# Substitutions in a nanobody directed at a STAS/SEC14 domain

The target was a STAS/SEC14 domain-containing protein from Paracoccaceae.

Target sequence: MPASFTILPERGLVYVHYSGFVTIGDTRDAIADYLRHPASRPGQMQLVDLSDVTGFEDDIVELIKLQAGKADLFRPADGIQTLLVYYAPHDEGFAMAKLILRSWQGVTSVMATIQRHEAEALDILGQPERRMHDLLSAAG

Starting nanobody, numbered sequentially along the chain: EVQLVESGGGLVQPGRSLTLSCAASGFTVDDALLGWYRQAPGKQRELVAAINRDSINYADSVKGRFTISRDNAKNSIYLQMNSLRPEDTALYYCAAFFNDDGKSYWGQGTQVTVSS

Predicted structure:
């Protein structure tokens, strides 16, 4: 599964994991699954783990269309931006994260950033854990 | 060298207001994601508010009561805290996060105590 997610409702957080070669279709399917999940809520922060990405479909036009189609779905009722953190310690994941950040330009419903270090990605999201493994284990 | 210095903490009564300041040096506040975080004794550190250029995020527990702002001329960010409650009692930290190197920087913190 090139894209999967775990919702952590008590933290207001979604952990998203990409691995291998990631297509626009994989991302679209994961979004559809998230929106159907009973625990999904507008404004949930996202921790997007790109550490296992080895390649990706480099199609900025299709990615822009995808982000525009979901921007209103992420909008909290109060108009405050949703915080998205892309963890990209390796070059391929970092290149994917940069493409994704370009696709969010001009979208006012999200605040997105890239981090190369695990503890820093968690710090931005206000999480006390220093490893994502510990975050996922503690949340059960 | 990146430095962040918080000030403005203190002891206040419930319902009162405080303004926290974070003076930054070694970088321009417009070039980083900056945030206010807090940690009460025995609790997890939590995000209070974040600012990145024109984008702002607030924790649900402070929304409508707290306001984050940036003053580029003073190279500072602020946290205006209104309608303070005892559960706002915590050590408040200013933090800066950089996309290019993935490094984070934290201030020493300023104590806010809300008590009768």
């Amino acid at each position: 599964m090139p894209a999967s997610f775990t919702i952590l409702p008590e933290r207001g957080l979604v952990y998203v994991h990409y691995s291998g070669f990631v297509t626009i279709g994989d991302t679209r399917d994961a979004i559809a699954d998230y929106l159907r999940h009973p625990a999904s809520r507008p404004g949930q922060m996202q921790l997007v783990d790109l550490s296992d990405v080895t390649g990706f479909e480099d199609d900025i036009v299709e990615l822009i269309k995808l982000q525009a189609g979901k921007a209103d779905l992420f909008r909290p009722a109060d108009g405050i931006q949703t915080l998205l953190v892309y963890y990209a310690p390796h070059d391929e994941g970092f290149a994917m994260a940069k493409l994704i950040l370009r696709s969010w330009q001009g979208v006012t419903s999200v605040m997105a950033t890239i981090q190369r270090h695990e503890a820093e990605a968690l710090d931005i999201l206000g999480q006390p854990e220093r490893r994502m493994h510990d975050l996922l284990s503690a949340a059960g | 060298e990146v430095q962040l210095v918080e000030s403005g903490g203190g002891l206040v009564q419930p319902g009162r207001s405080l303004t926290l300041s974070c003076a930054a040096s070694g970088f321009t506040v417009d070039d980083a994601l900056l945030g206010w975080y807090r940690q009460a004794p025995g609790k997890q550190r939590e995000l209070v508010a974040a600012i990145n250029r024109d984008s702002i995020n607030y924790a649900d527990s402070v929304k409508g009561r707290f306001t984050i702002s940036r003053d580029n001329a003073k190279n500072s960010i602020y946290l205006q805290m209104n309608s303070l409650r005892p559960e706002d009692t915590a050590l408040y930290y200013c933090a800066a996060f950089f996309n290019d190197d993935g490094k984070s920087y934290w201030g020493q913190g300023t104590q806010v105590t809300v008590s009768s």

All structures and outcomes described here came from computational prediction, and none was measured in an assay.

## 1. S55A, I56K and N57Y

The first variant altered three adjacent CDR2 residues of the starting design, the initial reference. Binder S55 and N57 had touched target Q81 and M111, while the I56 backbone hydrogen-bonded to Q81. The variant was predicted to associate more readily and became the reference.

A55 stayed against M111, K56 retained a backbone bond to Q81, and Y57 reached target M45 and L83 as well as M111. Covering this hydrophobic patch may have outweighed a lost salt bridge between binder K63 and target D78, although no substitution was isolated.

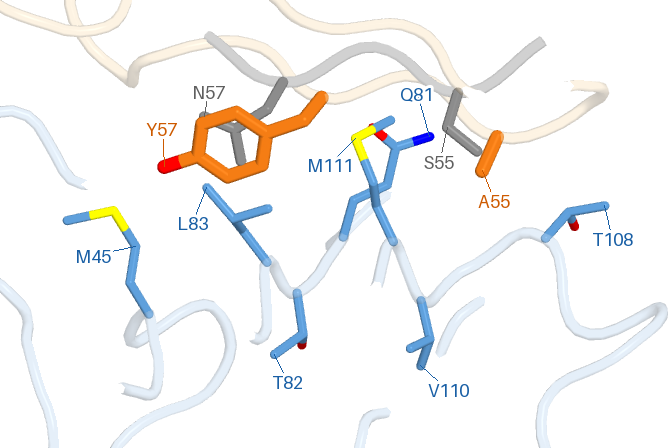
N57Y and S55A near target M45, Q81, L83 and M111, with old side chains gray, new ones orange and target residues blue. In every panel, a dashed line is a polar contact in that particular model; the text counts only contacts that most of the models share.

## 2. F97L, N99W and G102L

In CDR3, F97 had rested on target I124, N99 had hydrogen-bonded to target T113 and the I114 backbone, and G102 had only grazed the surface. Together, the substitutions made predicted binding far inferior to the reference. No reliable bound structure emerged, so crowding by the larger residues at 99 and 102 remained conjecture.

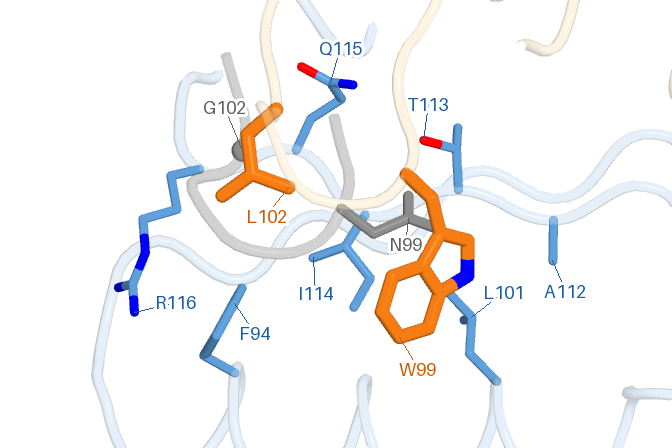
N99W and G102L with target F94, L101, T113 and I114.

## 3. N52V, F97Y and N99Q

CDR2 residue N52 had contacted target M111, while F97 met target I124 and N99 bonded to T113 and I114. Judged against the reference, the variant's modelled hold was looser. V52 kept its contact and Y97 added target D123, but Q99 lost the hydrogen bonds. The longer amide may have fitted poorly, though the other substitutions could have contributed.

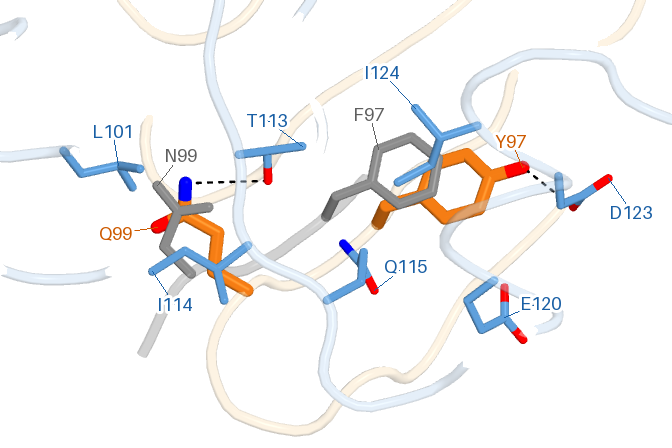
N99Q and F97Y with target T113, I114, D123 and I124.

## 4. S104H

Histidine replaced a CDR3 serine that had hydrogen-bonded to E120 on a target helix. Introduced into the reference, S104H loosened predicted binding. H104 still bonded to E120 and also lay against it, so the contacts did not explain the loss.

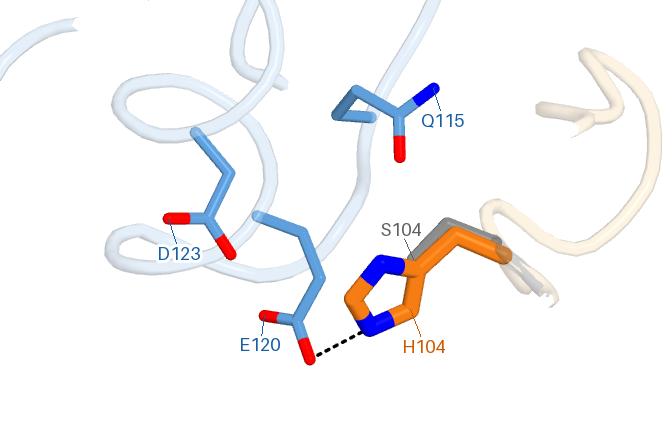
S104H beside target Q115, E120 and D123.

## 5. Y57F, G102W and S104H

Binder Y57 had covered target M45, L83 and M111, G102 had made little contact, and S104 had bonded to target E120. The resulting nanobody was computed to be a looser binder than the reference.

F57 kept the hydrophobic contacts but lost a backbone bond to target Q81, W102 met target H117, and H104 bonded to target Q115. S104H, unfavorable alone, could have accounted for the decline.

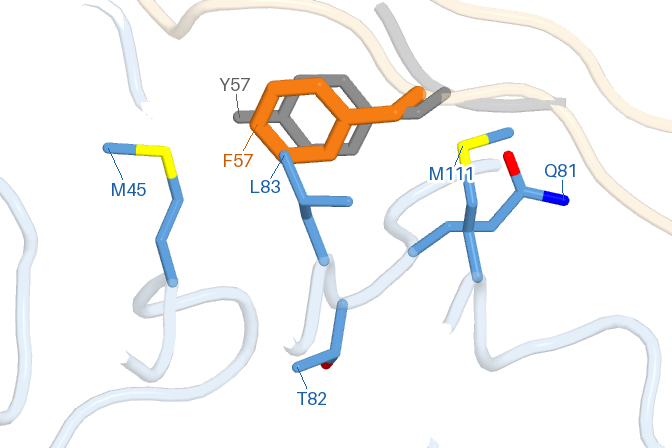
Y57F among target M45, Q81, L83 and M111.

## 6. Y57R

Arginine replaced the CDR2 tyrosine lying across target strand residues M45, L83 and M111. With Y57R, modelled association deteriorated. R57 hydrogen-bonded to the target backbone at G43 and Q81 and touched I80, but left the hydrophobic patch. Polar bonds, which compete with water, probably repaid less than burial of the ring had.

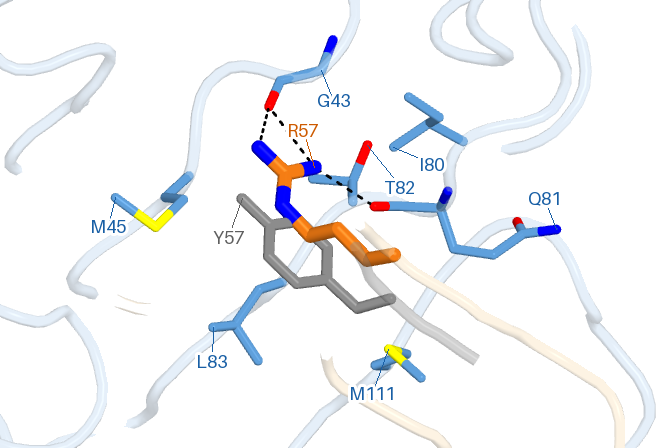
Y57R with target G43, M45, I80, Q81 and L83.

## 7. S104I

Isoleucine removed the hydroxyl of binder S104, the hydrogen-bonding partner of target E120. This variant was predicted to associate less readily than the reference. I104 touched target E120 and I124 without the bond. Since histidine had kept a bond and also fared worse, the position seemed to prefer smallness as well as polarity.

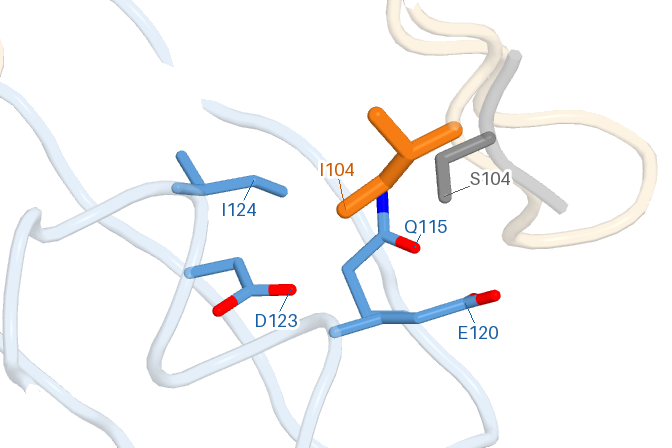
S104I beside target E120, D123 and I124.

## 8. K56L

Leucine replaced the CDR2 lysine, which had bonded to target Q81 through its backbone. In predicted binding, K56L was on par with the reference, and it was not retained. L56 only brushed target Q81 and M111, suggesting that the lysine and its charge had contributed little.

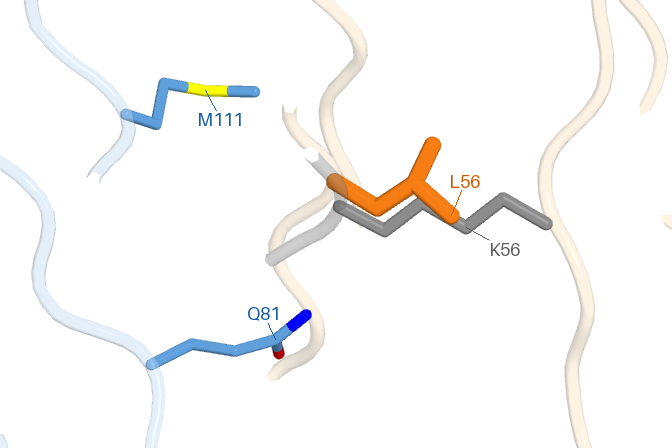
K56L near target Q81 and M111.

## 9. L33R

In CDR1, L33 had sat against target strand residues M111 and T113. With arginine there, the computed hold was far looser than that of the reference. The nanobody could not be placed with confidence, perhaps because a long, charged side chain was ill suited to the leucine's site.

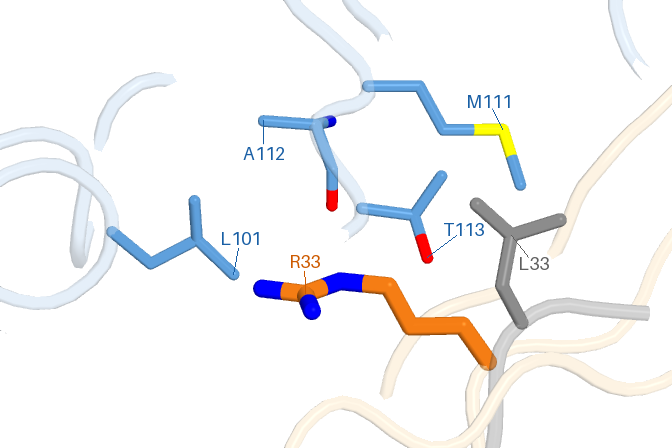
L33R with target L101, M111, A112 and T113.

## 10. K56T

Threonine was next placed at binder position 56, where lysine had offered target Q81 only a backbone hydrogen bond. The substitution tightened predicted binding, and the variant became the reference. T56 kept that bond and added one from its side chain to Q81. A short hydroxyl-bearing residue apparently supplied a polar contact that neither lysine nor leucine had made.

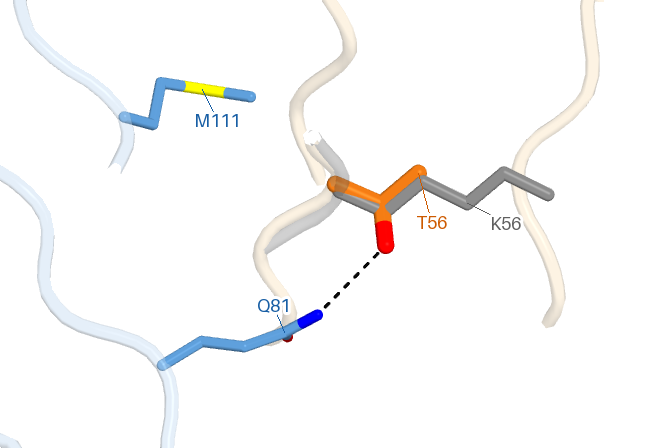
K56T near target Q81 and M111.

## 11. Y57V, N99D and S104T

In the new reference, Y57 touched target Q81, L83 and M111, N99 bonded to target T113 and I114, and S104 bonded to target E120. The triple substitution gave a looser binder in the prediction. D99 preserved the hydrogen bonds, whereas V57 no longer reached L83 and T104 touched E120 without bonding. Either loss could have mattered.

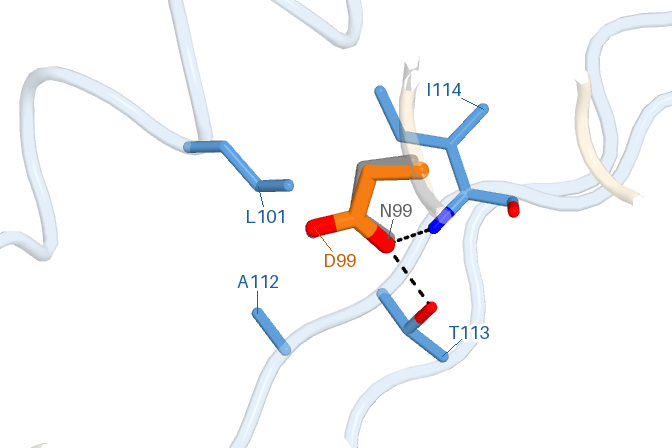
N99D with target L101, T113 and I114.

## 12. L33R

Arginine again replaced the CDR1 leucine adjoining target M111 and T113, now with T56 present. Predicted association deteriorated sharply. This time R33 was modelled against both residues, and the backbone of binder Y58 gained a bond to target Q81. The contacts did not explain the loss, but burying a charge without an acidic partner was a plausible cost.

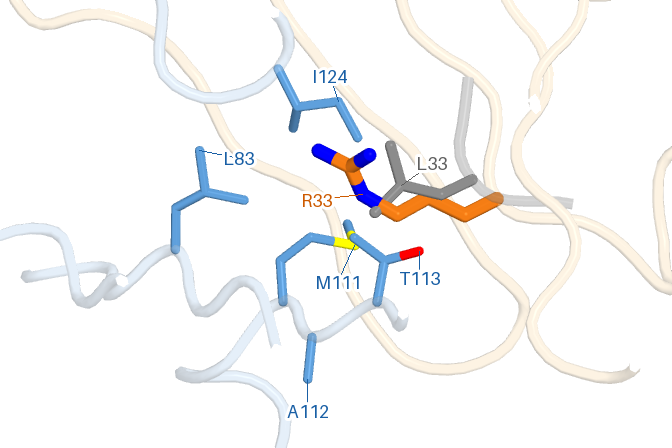
L33R with target L83, M111, T113 and I124.

## 13. A55G

Glycine removed the methyl group of CDR2 residue A55, which had touched target T108 and M111. The variant was computed to associate less readily than the reference. G55 merely skirted the target, so lost nonpolar contact or a more flexible loop may have been responsible.

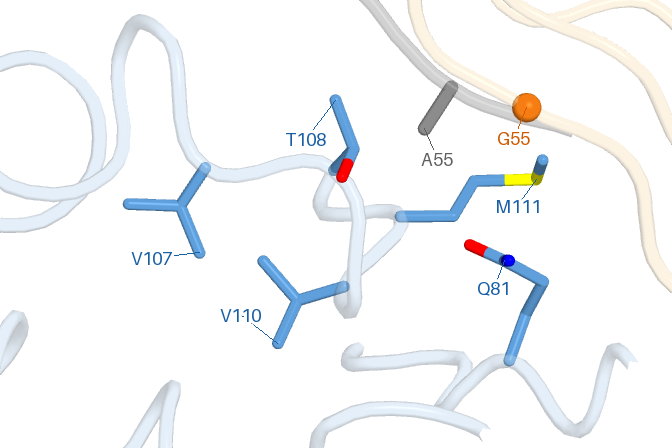
A55G near target Q81, T108 and M111.

## 14. N99D

Aspartate alone replaced binder N99, which had touched target L101 and bonded to T113 and the I114 backbone. Predicted binding was on par with the reference, which stayed unchanged. D99 kept both bonds, suggesting that shape mattered more than charge here. The decline of variant 11 therefore probably arose from Y57V, S104T or both.

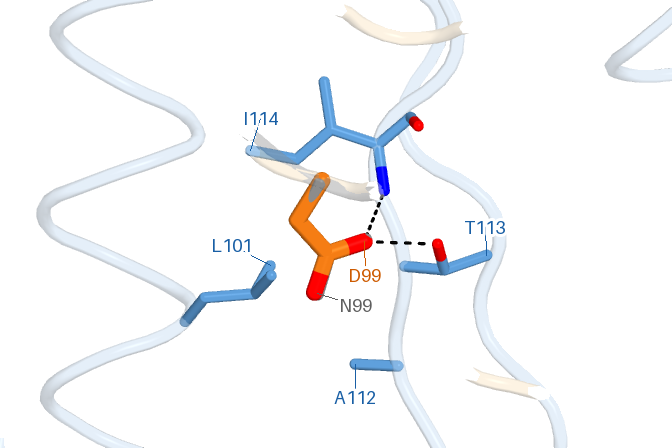
N99D beside target L101, A112, T113 and I114.

## 15. D100P

Proline replaced CDR3 residue D100, which had made only glancing contact with target F94. Judged against the reference, the predicted hold was firmer, and the variant became the new reference.

P100 nestled against target F94, I114 and R116 and formed a backbone-to-backbone hydrogen bond with R116. Binder L33, Y37 and F97 gained contacts with target I124, G126 and D123, respectively. Meanwhile A55 left target T108, and N99 lost target L101 and its bond to I114. The ring probably supplied nonpolar surface while restraining the loop.

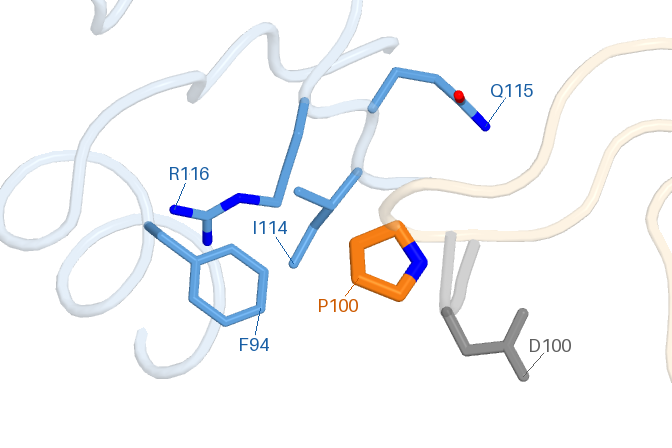
D100P with target F94, I114 and R116, the old binder laid onto the new pose.

## 16. P100L

Leucine replaced the proline seated against target F94, I114 and R116. Built into the reference, P100L loosened modelled binding. L100 scarcely reached the target, the backbone bond disappeared, and binder D101 no longer leaned on R116. Hydrophobicity alone thus seemed insufficient without proline's backbone geometry.

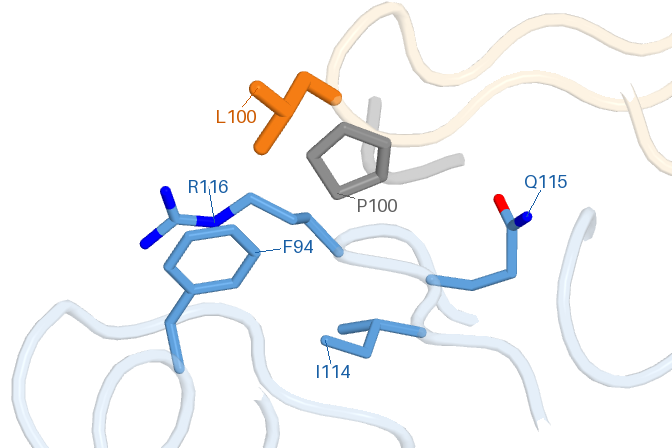
P100L with target F94, I114 and R116.

## 17. A55G

Glycine was tested at binder position 55 with P100 present, where alanine touched target M111 but no longer T108. The result was predicted to bind about as tightly as the reference, and alanine was kept. G55 had little contact with M111, and binder Y57 lost its contact with target Q81. The methyl group may have mattered less once T108 was out of reach.

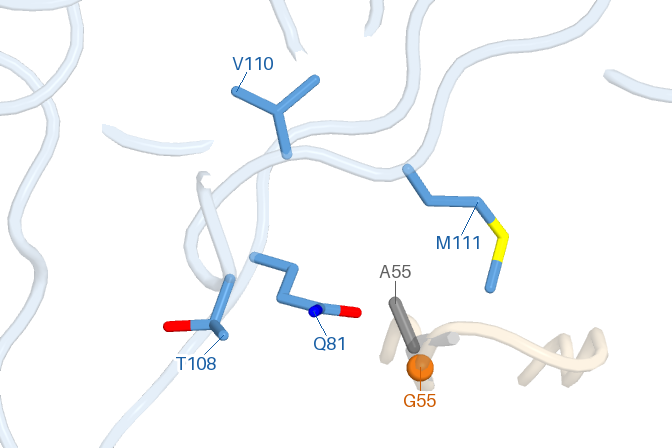
A55G near target Q81, T108, V110 and M111.

## 18. N52L, Y57R and P100D

Binder N52 had touched target M111, Y57 had covered the patch around target M45 and L83, and P100 had met target F94, I114 and R116. With these substitutions, predicted association deteriorated greatly.

L52 still touched M111, but R57 exchanged the patch for bonds to the backbone of target G43 and Q81, and D100 made only marginal contact. Arginine at 57 and aspartate at 100 had each been the poorer residue in single comparisons, so their costs probably combined. The role of N52L remained unresolved.

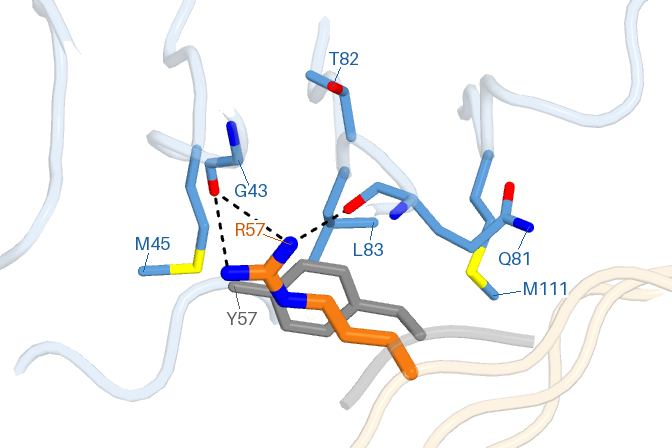
Y57R with target G43, M45, Q81, L83 and M111.

## What the target favors

The best design was variant 15, which carried S55A, I56T, N57Y and D100P relative to the start. Its interface was modelled confidently, and its predicted binding was far better than that of the starting nanobody.

Final sequence: EVQLVESGGGLVQPGRSLTLSCAASGFTVDDALLGWYRQAPGKQRELVAAINRDATYYADSVKGRFTISRDNAKNSIYLQMNSLRPEDTALYYCAAFFNPDGKSYWGQGTQVTVSS

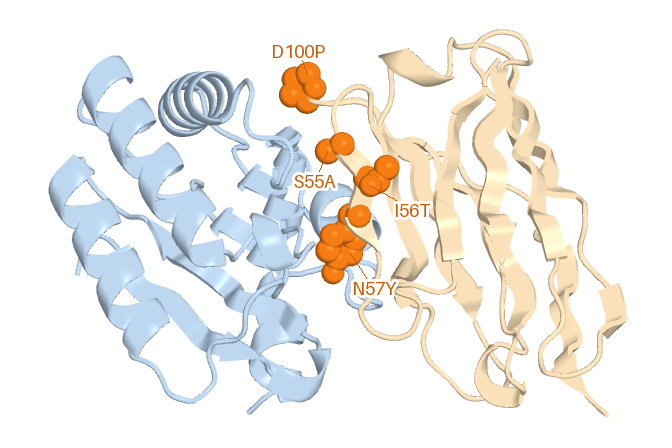
The whole final complex, with the target pale blue, the binder pale orange and side chains that differ from the start as orange spheres.

The predictions favored nonpolar cover for the target's strands: leucine at binder position 33 against M111 and T113, tyrosine at 57 across M45, L83 and M111, and, less consistently, alanine over glycine at 55. Proline at 100 suited the site formed by target F94, I114 and R116, while binder Y37, F97 and W106 met the helix at target D123 and I124.

Hydrogen bonds were best supplied by short side chains: threonine at 56 for target Q81, asparagine or aspartate at 99 for target T113, and serine at 104 beside target E120 and D123. The predictions disfavored arginine at 57 and especially at 33, bulkier residues at 104, and leucine or aspartate in place of the proline at 100.